Designing a nanobody against a bacterial amidase

The target is a bacterial N-acetylmuramoyl-L-alanine amidase, a type of enzyme that cleaves cell-wall peptidoglycan. Its site combines glutamate-rich helical surface with hydrophobic side chains and neighbouring loops.

Target sequence: MNPKHTRHIKRIIIHCSASDFGDVKTIREWHKMRGFSDIGYHYVILNGFRKDGQYNASDDGLIEIGRPWWREGAHTKGHNADSIGICLIGNPKFIGQPEMWFTENQLESLKALVAALRIKFGIPLENIFGHNDFAPKICPGFKVEVVRREFFS

Starting nanobody: QVQLVESGGGLVQAGGSLRLSCAASGSTFGIVSMGWYRQAPGKQRELVAVISRLGITKYADSVEGRSTISSDNAKNTVYLQLSSLKPEDTAVYYCNANKRIVGTRYEFENYWGQGTQVTVSS

Here is the predicted structure of the unmutated complex.
């Protein structure tokens, strides 16, 4: 068996960056400054602002790869071993509706990515979570349970 | 620039049903939610129902249990089904669309239809 394919992935956990801008390169740098060996997320979905105040439409909703899926992430304490971490660039200020914090392109990319990962790893709908399902945090700025059936099914 | 066209208003008897439609046209990319508000004479405009692009719905208490908002995203159209209509439901019903301003993260603008009259007779 190829060692790259031995992780038993059971769930997807959705995060936000708590920033108004960024991409995989930016988050990798931020995480390294915090003592991580690499970016903690497996995927990052851009909002078009790689740098603050500089919008590029071709980047809006772009999916970038952080850690490879066969490596354990560093995104949810106690739940990294069996999960995929997806980070949406955005800065939620409270738990509300996802459209308040994330662009239409980001949300369409999230839908497509989750659908693909569910097929790839056999992940049931009920195993799609937000960071705030496991910690007392605003992240990702909405309750995944509220949108789970209508958006991810 | 978004244009909203309501249809389906009219006169109905109490206990009846009505289906309102609102079609959005123009620059519809960036619309994050669409919904219905109503305004009775002498009253403030109030929310009736809203549906987000993700399908999240919210209803006013006064219509909960007897209304359904739905969308056909391919047609940029939302529908409001009202049943068990009461004379208190008499109002002008306005379609609303909330759209992100292109190139911004958190700036939105509202668009309004011209309204459609719903009159519920007793």
């Amino acid at each position: 068996m190829n060692p790259k394919h031995t992780r038993h992935i059971k769930r997807i956990i959705i995060h936000c960056s708590a920033s108004d801008f960024g991409d995989v390169k930016t988050i990798r740098e931020w995480h390294k400054m915090r003592g991580f060996s690499d970016i903690g997320y497996h995927y990052v979905i851009l909002n078009g602002f790689r740098k603050d105040g500089q919008y590029n439409a071709s980047d809006d909703g772009l999916i970038e790869i952080g850690r490879p899926w066969w490596r354990e992430g560093a995104h949810t304490k106690g739940h990294n071993a069996d999960s995929i971490g997806i980070c949406l660039i955005g800065n939620p200020k409270f738990i509300g509706q996802p459209e308040m914090w994330f662009t239409e392109n980001q949300l369409e990319s999230l839908k497509a990515l989750v659908a693909a990962l569910r097929i790839k790893f056999g992940i049931p709908l009920e195993n799609i979570f937000g960071h705030n399902d496991f910690a007392p945090k605003i992240c990702p700025g909405f309750k995944v349970e509220v949108v789970r059936r209508e958006f991810f099914s | 620039q978004v244009q909203l066209v309501e249809s389906g208003g009219g006169l109905v008897q109490a206990g009846g049903s009505l289906r309102l439609s609102c079609a959005a046209s123009g620059s519809t990319f960036g619309i994050v939610s669409m919904g219905w508000y109503r305004q009775a004479p002498g009253k403030q405009r109030e929310l009736v129902a809203v549906i987000s692009r993700l399908g999240i719905t919210k209803y006013a208490d006064s219509v909960e249990g007897r209304s359904t908002i739905s969308s056909d995203n391919a047609k940029n159209t939302v529908y409001l089904q009202l049943s068990s209509l009461k004379p208190e439901d008499t109002a002008v019903y306005y379609c609303n669309a909330n759209k992100r301003i292109v190139g911004t993260r958190y700036e939105f603008e509202n668009y309004w239809g011209q309204g459609t009259q719903v009159t519920v007779s007793s």

Every structure and binding effect here is computed, not measured. Numbering is sequential along each chain. Mutations are always in the nanobody, and each step is compared with the incumbent, the best design so far.

Step 1. Rate L54N as a prediction: helps, hurts, or neutral?

Result: It hurts greatly, and no reliable binding mode emerges. In CDR2, Leu54 lies against the target's Pro98, Glu99, Leu107, Val147 and Phe151. Polar asparagine probably suits this largely hydrophobic patch poorly. The starting design stays.

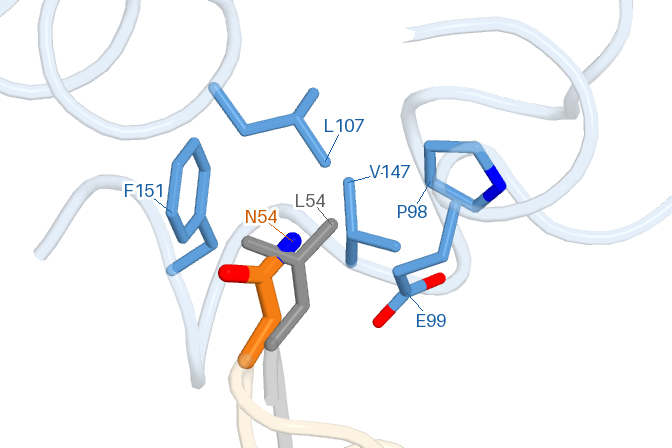
L54N on the earlier pose near target Pro98, Leu107, Val147 and Phe151, with the old side chain gray, the new orange and the target blue. Each close-up shows one of several predicted models, with close polar atoms joined by dashes; only those that persist from model to model count as bonds in the text.

Step 2. Should I101P be avoided?

Result: No, it boosts predicted binding and is kept. Neither residue at this CDR3 position steadily touches the target, but the binder's Phe108 now meets target Met100. Proline may help indirectly by restricting the loop's shape.

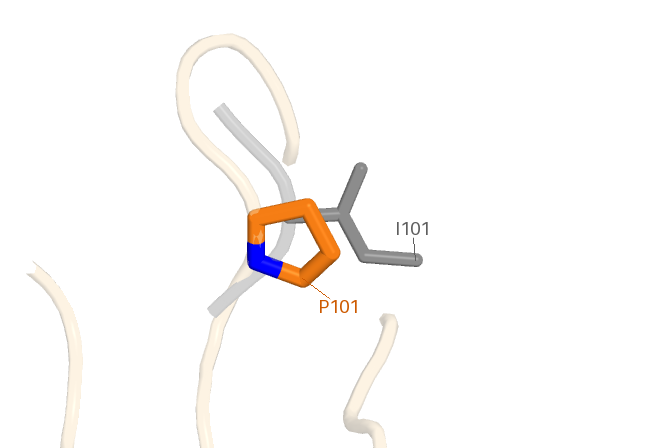
I101P, with no target residue near enough to draw.

Step 3. If S33K+R53Y were built, would it be expected to beat the incumbent?

Result: Most likely, yes, so both mutations carry forward. In CDR1, Ser33 has no lasting contact, whereas the longer lysine hydrogen-bonds to target Gln97 and touches Met100. Tyr53 trades a salt bridge with target Glu104 for packing against Glu104, Leu107, Glu108 and Phe151, plus a hydrogen bond to Glu108. Either mutation could drive the gain.

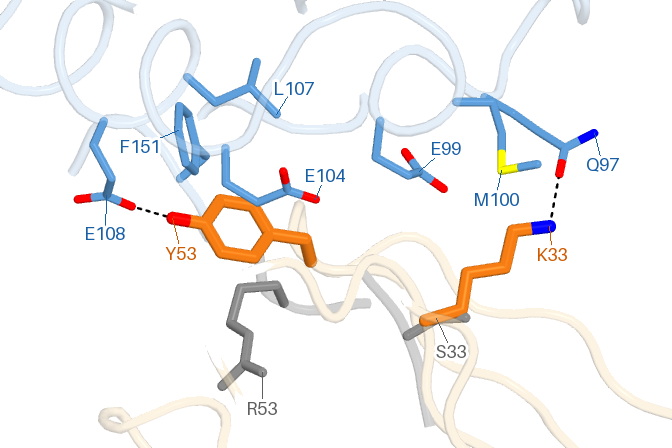
S33K+R53Y with target Gln97, Met100, Glu104, Glu108 and Phe151.

Step 4. Say whether R105W raises predicted binding.

Result: It doesn't; it lowers it sharply, leaving no credible pose, and is dropped. Arg105 in CDR3 hydrogen-bonds to the backbone of target Asp20, rests on Phe49 and forms a salt bridge with Asp52. Tryptophan lacks the positive charge this acidic corner appears to need.

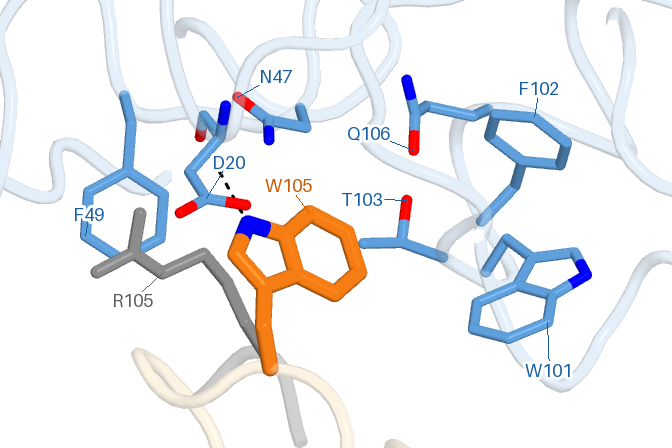
R105W near target Asp20, Phe49 and Trp101.

Step 5. Rate the modelled effect of Y53F+R105G: helps, hurts, or neutral?

Result: It hurts badly, with no dependable pose, and the incumbent stands. Phe53 lacks the hydroxyl for bonding to target Glu108, and Gly105 has no side chain to reach Asp52. Step 4 makes the missing arginine the likelier cause, though neither mutation is isolated.

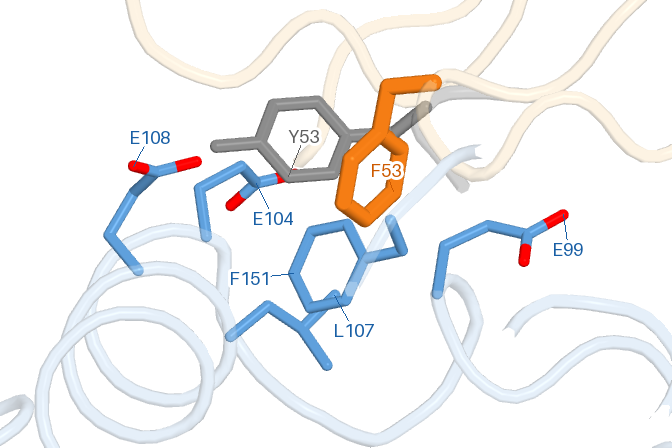
Y53F on the earlier pose, near target Glu104, Leu107, Glu108 and Phe151.

Step 6. Should V32N+F108I be avoided?

Result: Yes, predicted binding drops, so it is discarded. Asn32 touches target Glu99 as valine does, but Ile108 loses phenylalanine's contact with Met100. The binder's Lys33 also lets go of target Gln97 and Met100. Thinner packing around the methionine may be responsible.

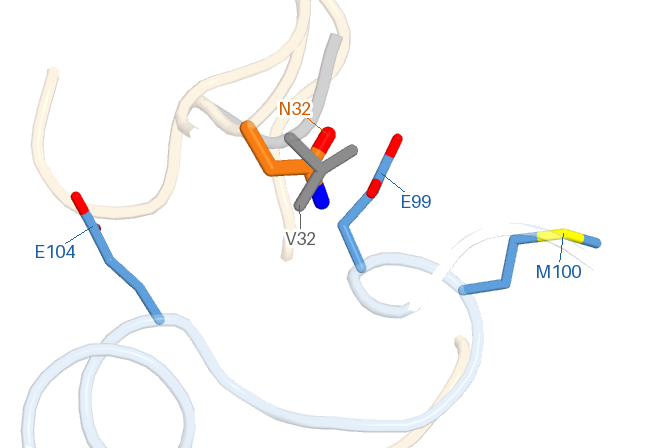
V32N beside target Glu99, Met100 and Glu104.

Step 7. Would F29Y+V32I+Y53R be expected to outperform the incumbent?

Result: Most likely, yes, and it takes over. In CDR1, Tyr29 turns packing against target Asn105 into a hydrogen bond, while the larger Ile32 reaches Met100 as well as Glu99. Arg53 gives up tyrosine's hydrophobic contacts for salt bridges with target Glu104 and Glu108, and the binder's Lys33 now pairs with Glu99. Charge matching plausibly helps, but the credit cannot be divided.

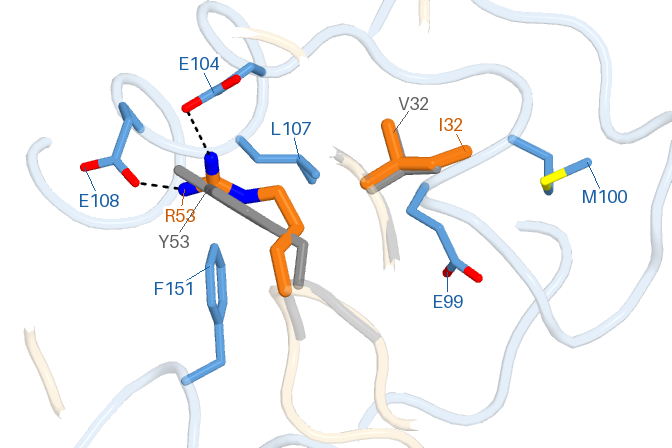
V32I+Y53R with target Glu99, Met100, Glu104 and Glu108.

Step 8. Say whether Y29F+K33S+V102P raises computed binding.

Result: It doesn't; it lowers it steeply, and is rejected. Phe29 cannot hydrogen-bond to target Asn105, Ser33 loses lysine's links to Gln97 and Glu99, and Pro102 in CDR3 loses valine's contact with Tyr55. Any of these losses could matter.

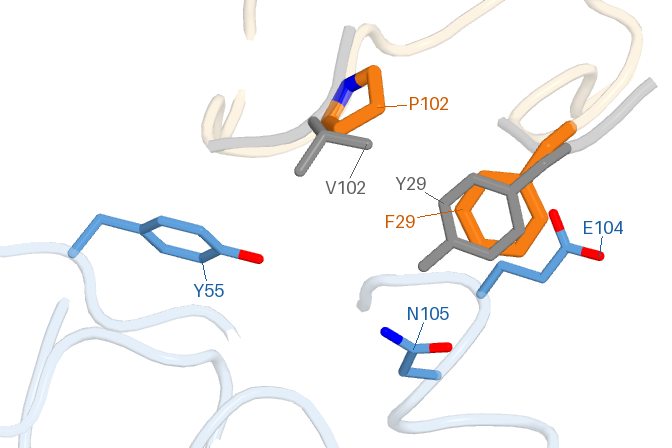
Y29F+V102P near target Tyr55, Glu104 and Asn105.

Step 9. Rate the predicted effect of K33T+R100N+Y106W: helps, hurts, or neutral?

Result: It hurts severely; no convincing complex forms, and the incumbent remains. Threonine removes Lys33's charge. In CDR3, asparagine is probably too short to copy Arg100's hydrogen bonds to the target backbone at Glu99, Met100 and Phe102, and tryptophan lacks the hydroxyl Tyr106 offers target Asp20. Their separate costs are unknown.

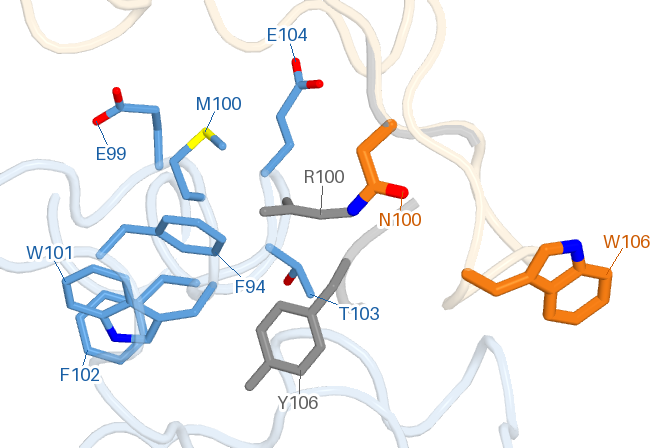
R100N+Y106W on the earlier pose, near target Phe94, Glu99, Met100 and Phe102.

Step 10. Should F108T be avoided?

Result: On its own, yes: predicted binding drops, and it is set aside. Threonine still touches target Met100, though with a smaller side chain. The binder's Lys33 loses its salt bridge to target Glu99, while CDR2 gains hydrogen bonds there. These mixed changes do not clearly explain the decline.

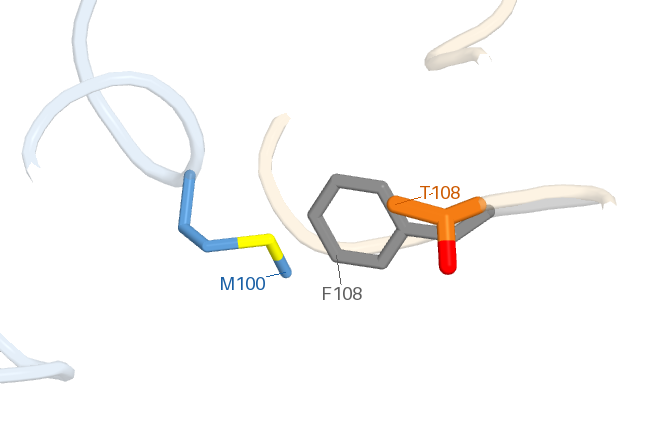
F108T beside target Met100.

Step 11. If G55L+N98I+F108T were built, would it be expected to beat the incumbent?

Result: Most likely, yes, and all three are kept. Gly55 in CDR2 only grazes target Glu150, whereas leucine packs against Val147 and Glu150, and the neighbouring Leu54 shifts from target Val147 to Phe142. Position 98 in CDR3 makes no steady contact before or after, and Thr108 stays on target Met100. Since F108T alone is unfavorable, the gain probably comes from Leu55's packing, an indirect effect of Ile98, or both.

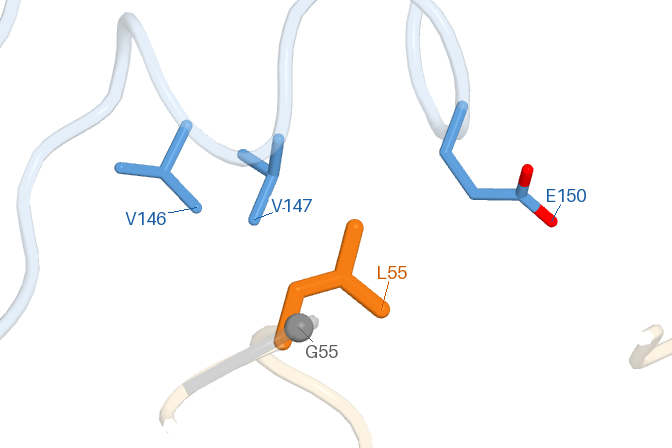
G55L near target Val146, Val147 and Glu150, with the old binder laid onto the new pose.

Step 12. Say whether Y29F+K33S+L55G raises modelled binding.

Result: It doesn't; it falls far, and the incumbent holds. These reversions remove contacts with target Asn105, Gln97, Glu99, Val147 and Glu150, and new CDR2 hydrogen bonds to Glu99 evidently cannot compensate. Step 8 shares Y29F+K33S, suggesting that Tyr29, Lys33 or both matter.

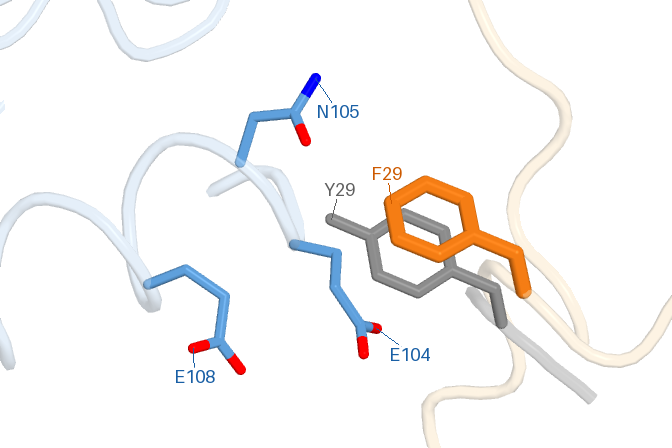
Y29F near target Glu104, Asn105 and Glu108.

Step 13. Rate Y29H+S52H+R100M as a prediction: helps, hurts, or neutral?

Result: It hurts greatly and is not kept. His52 in CDR2 adds a hydrogen bond to target Glu99, but His29 loses the one to Asn105. Methionine at binder position 100 touches target Met100 yet cannot replace arginine's bonds to the backbone there and at Phe102. The lost polar contacts probably outweigh the gain.

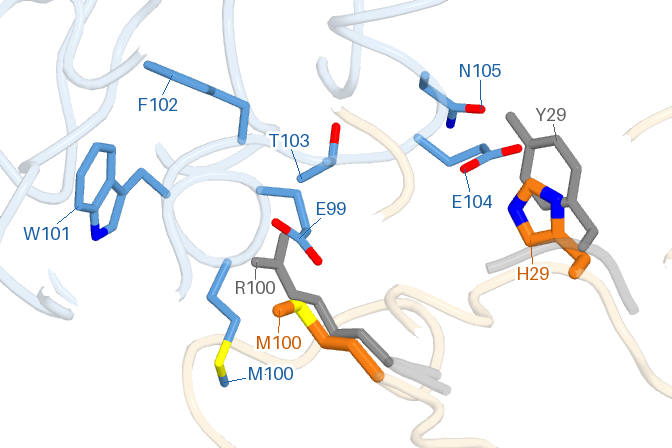
Y29H+R100M near target Met100, Phe102, Glu104 and Asn105.

Step 14. Should I32V+L54I be avoided?

Result: Yes, predicted binding drops sharply, so the incumbent stays. The shorter Val32 no longer reaches target Met100. Ile54 loses target Glu99 and Phe142 and takes over Val147 from the binder's Leu55. Both mutations preserve hydrophobicity, so shape seems to count too.

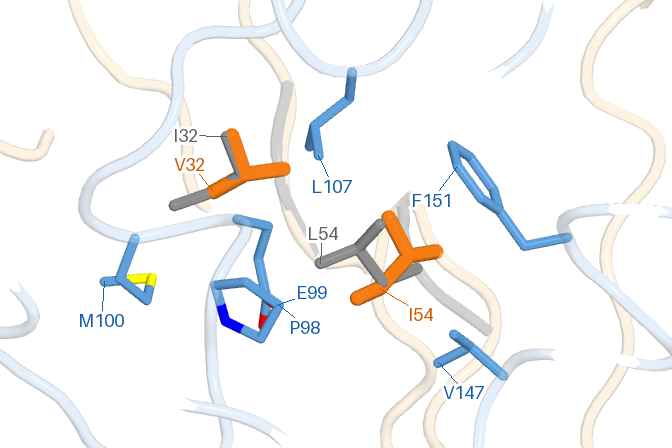
I32V+L54I near target Pro98, Met100, Val147 and Phe151, with the old binder laid onto the new pose.

Step 15. Would S52R+Y106N be expected to outperform the incumbent?

Result: Probably not; it falls far short, with no trustworthy pose, and is dropped. Arginine may crowd the spot where small Ser52 meets target Glu99. Asparagine lacks the reach and ring with which Tyr106 bonds to target Asp20 and packs on Lys93, Phe94 and Met100. Either could be the cause.

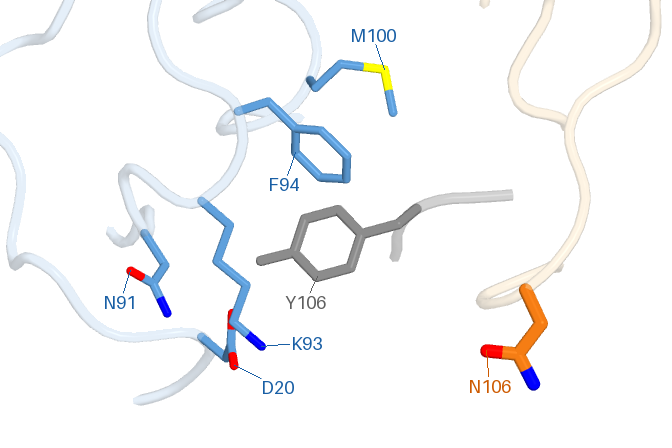
Y106N on the earlier pose, near target Asp20, Lys93, Phe94 and Met100.

The best design comes from step 11. It carries F29Y+V32I+S33K+G55L+N98I+I101P+F108T, with arginine restored at position 53, and is predicted to bind far better than the start, through a confidently modelled interface.

Final nanobody: QVQLVESGGGLVQAGGSLRLSCAASGSTYGIIKMGWYRQAPGKQRELVAVISRLLITKYADSVEGRSTISSDNAKNTVYLQLSSLKPEDTAVYYCNAIKRPVGTRYETENYWGQGTQVTVSS

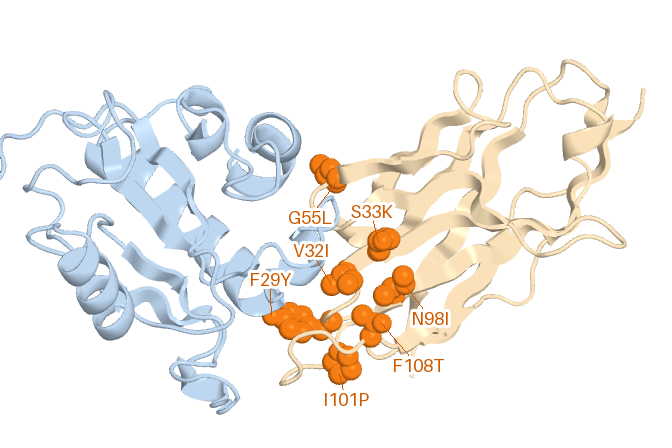
The final complex, with the target pale blue, the binder pale orange and side chains that differ from the start as orange spheres.

The predictions favor positive side chains facing the target's acids: binder Lys33 at Glu99, Arg53 at Glu104 (though target Lys111 brings a like charge close), and Arg105 at Asp20 and Asp52. They favor hydrogen bonds from binder Tyr29 to target Asn105, Tyr106 to Asp20, and Arg100 to the backbone of Met100 and Phe102. For packing, they favor binder Leu54 in the patch around target Pro98, Leu107 and Phe151, Leu55 on Val147, and Ile32 on Met100, with Pro101 possibly shaping CDR3.

The clearest things to avoid, according to the predictions, are polar asparagine at binder position 54 and replacing Arg105. Replacing Tyr29, Arg100 or Tyr106, or shortening Lys33, also looks risky, although those changes are tested only in combination.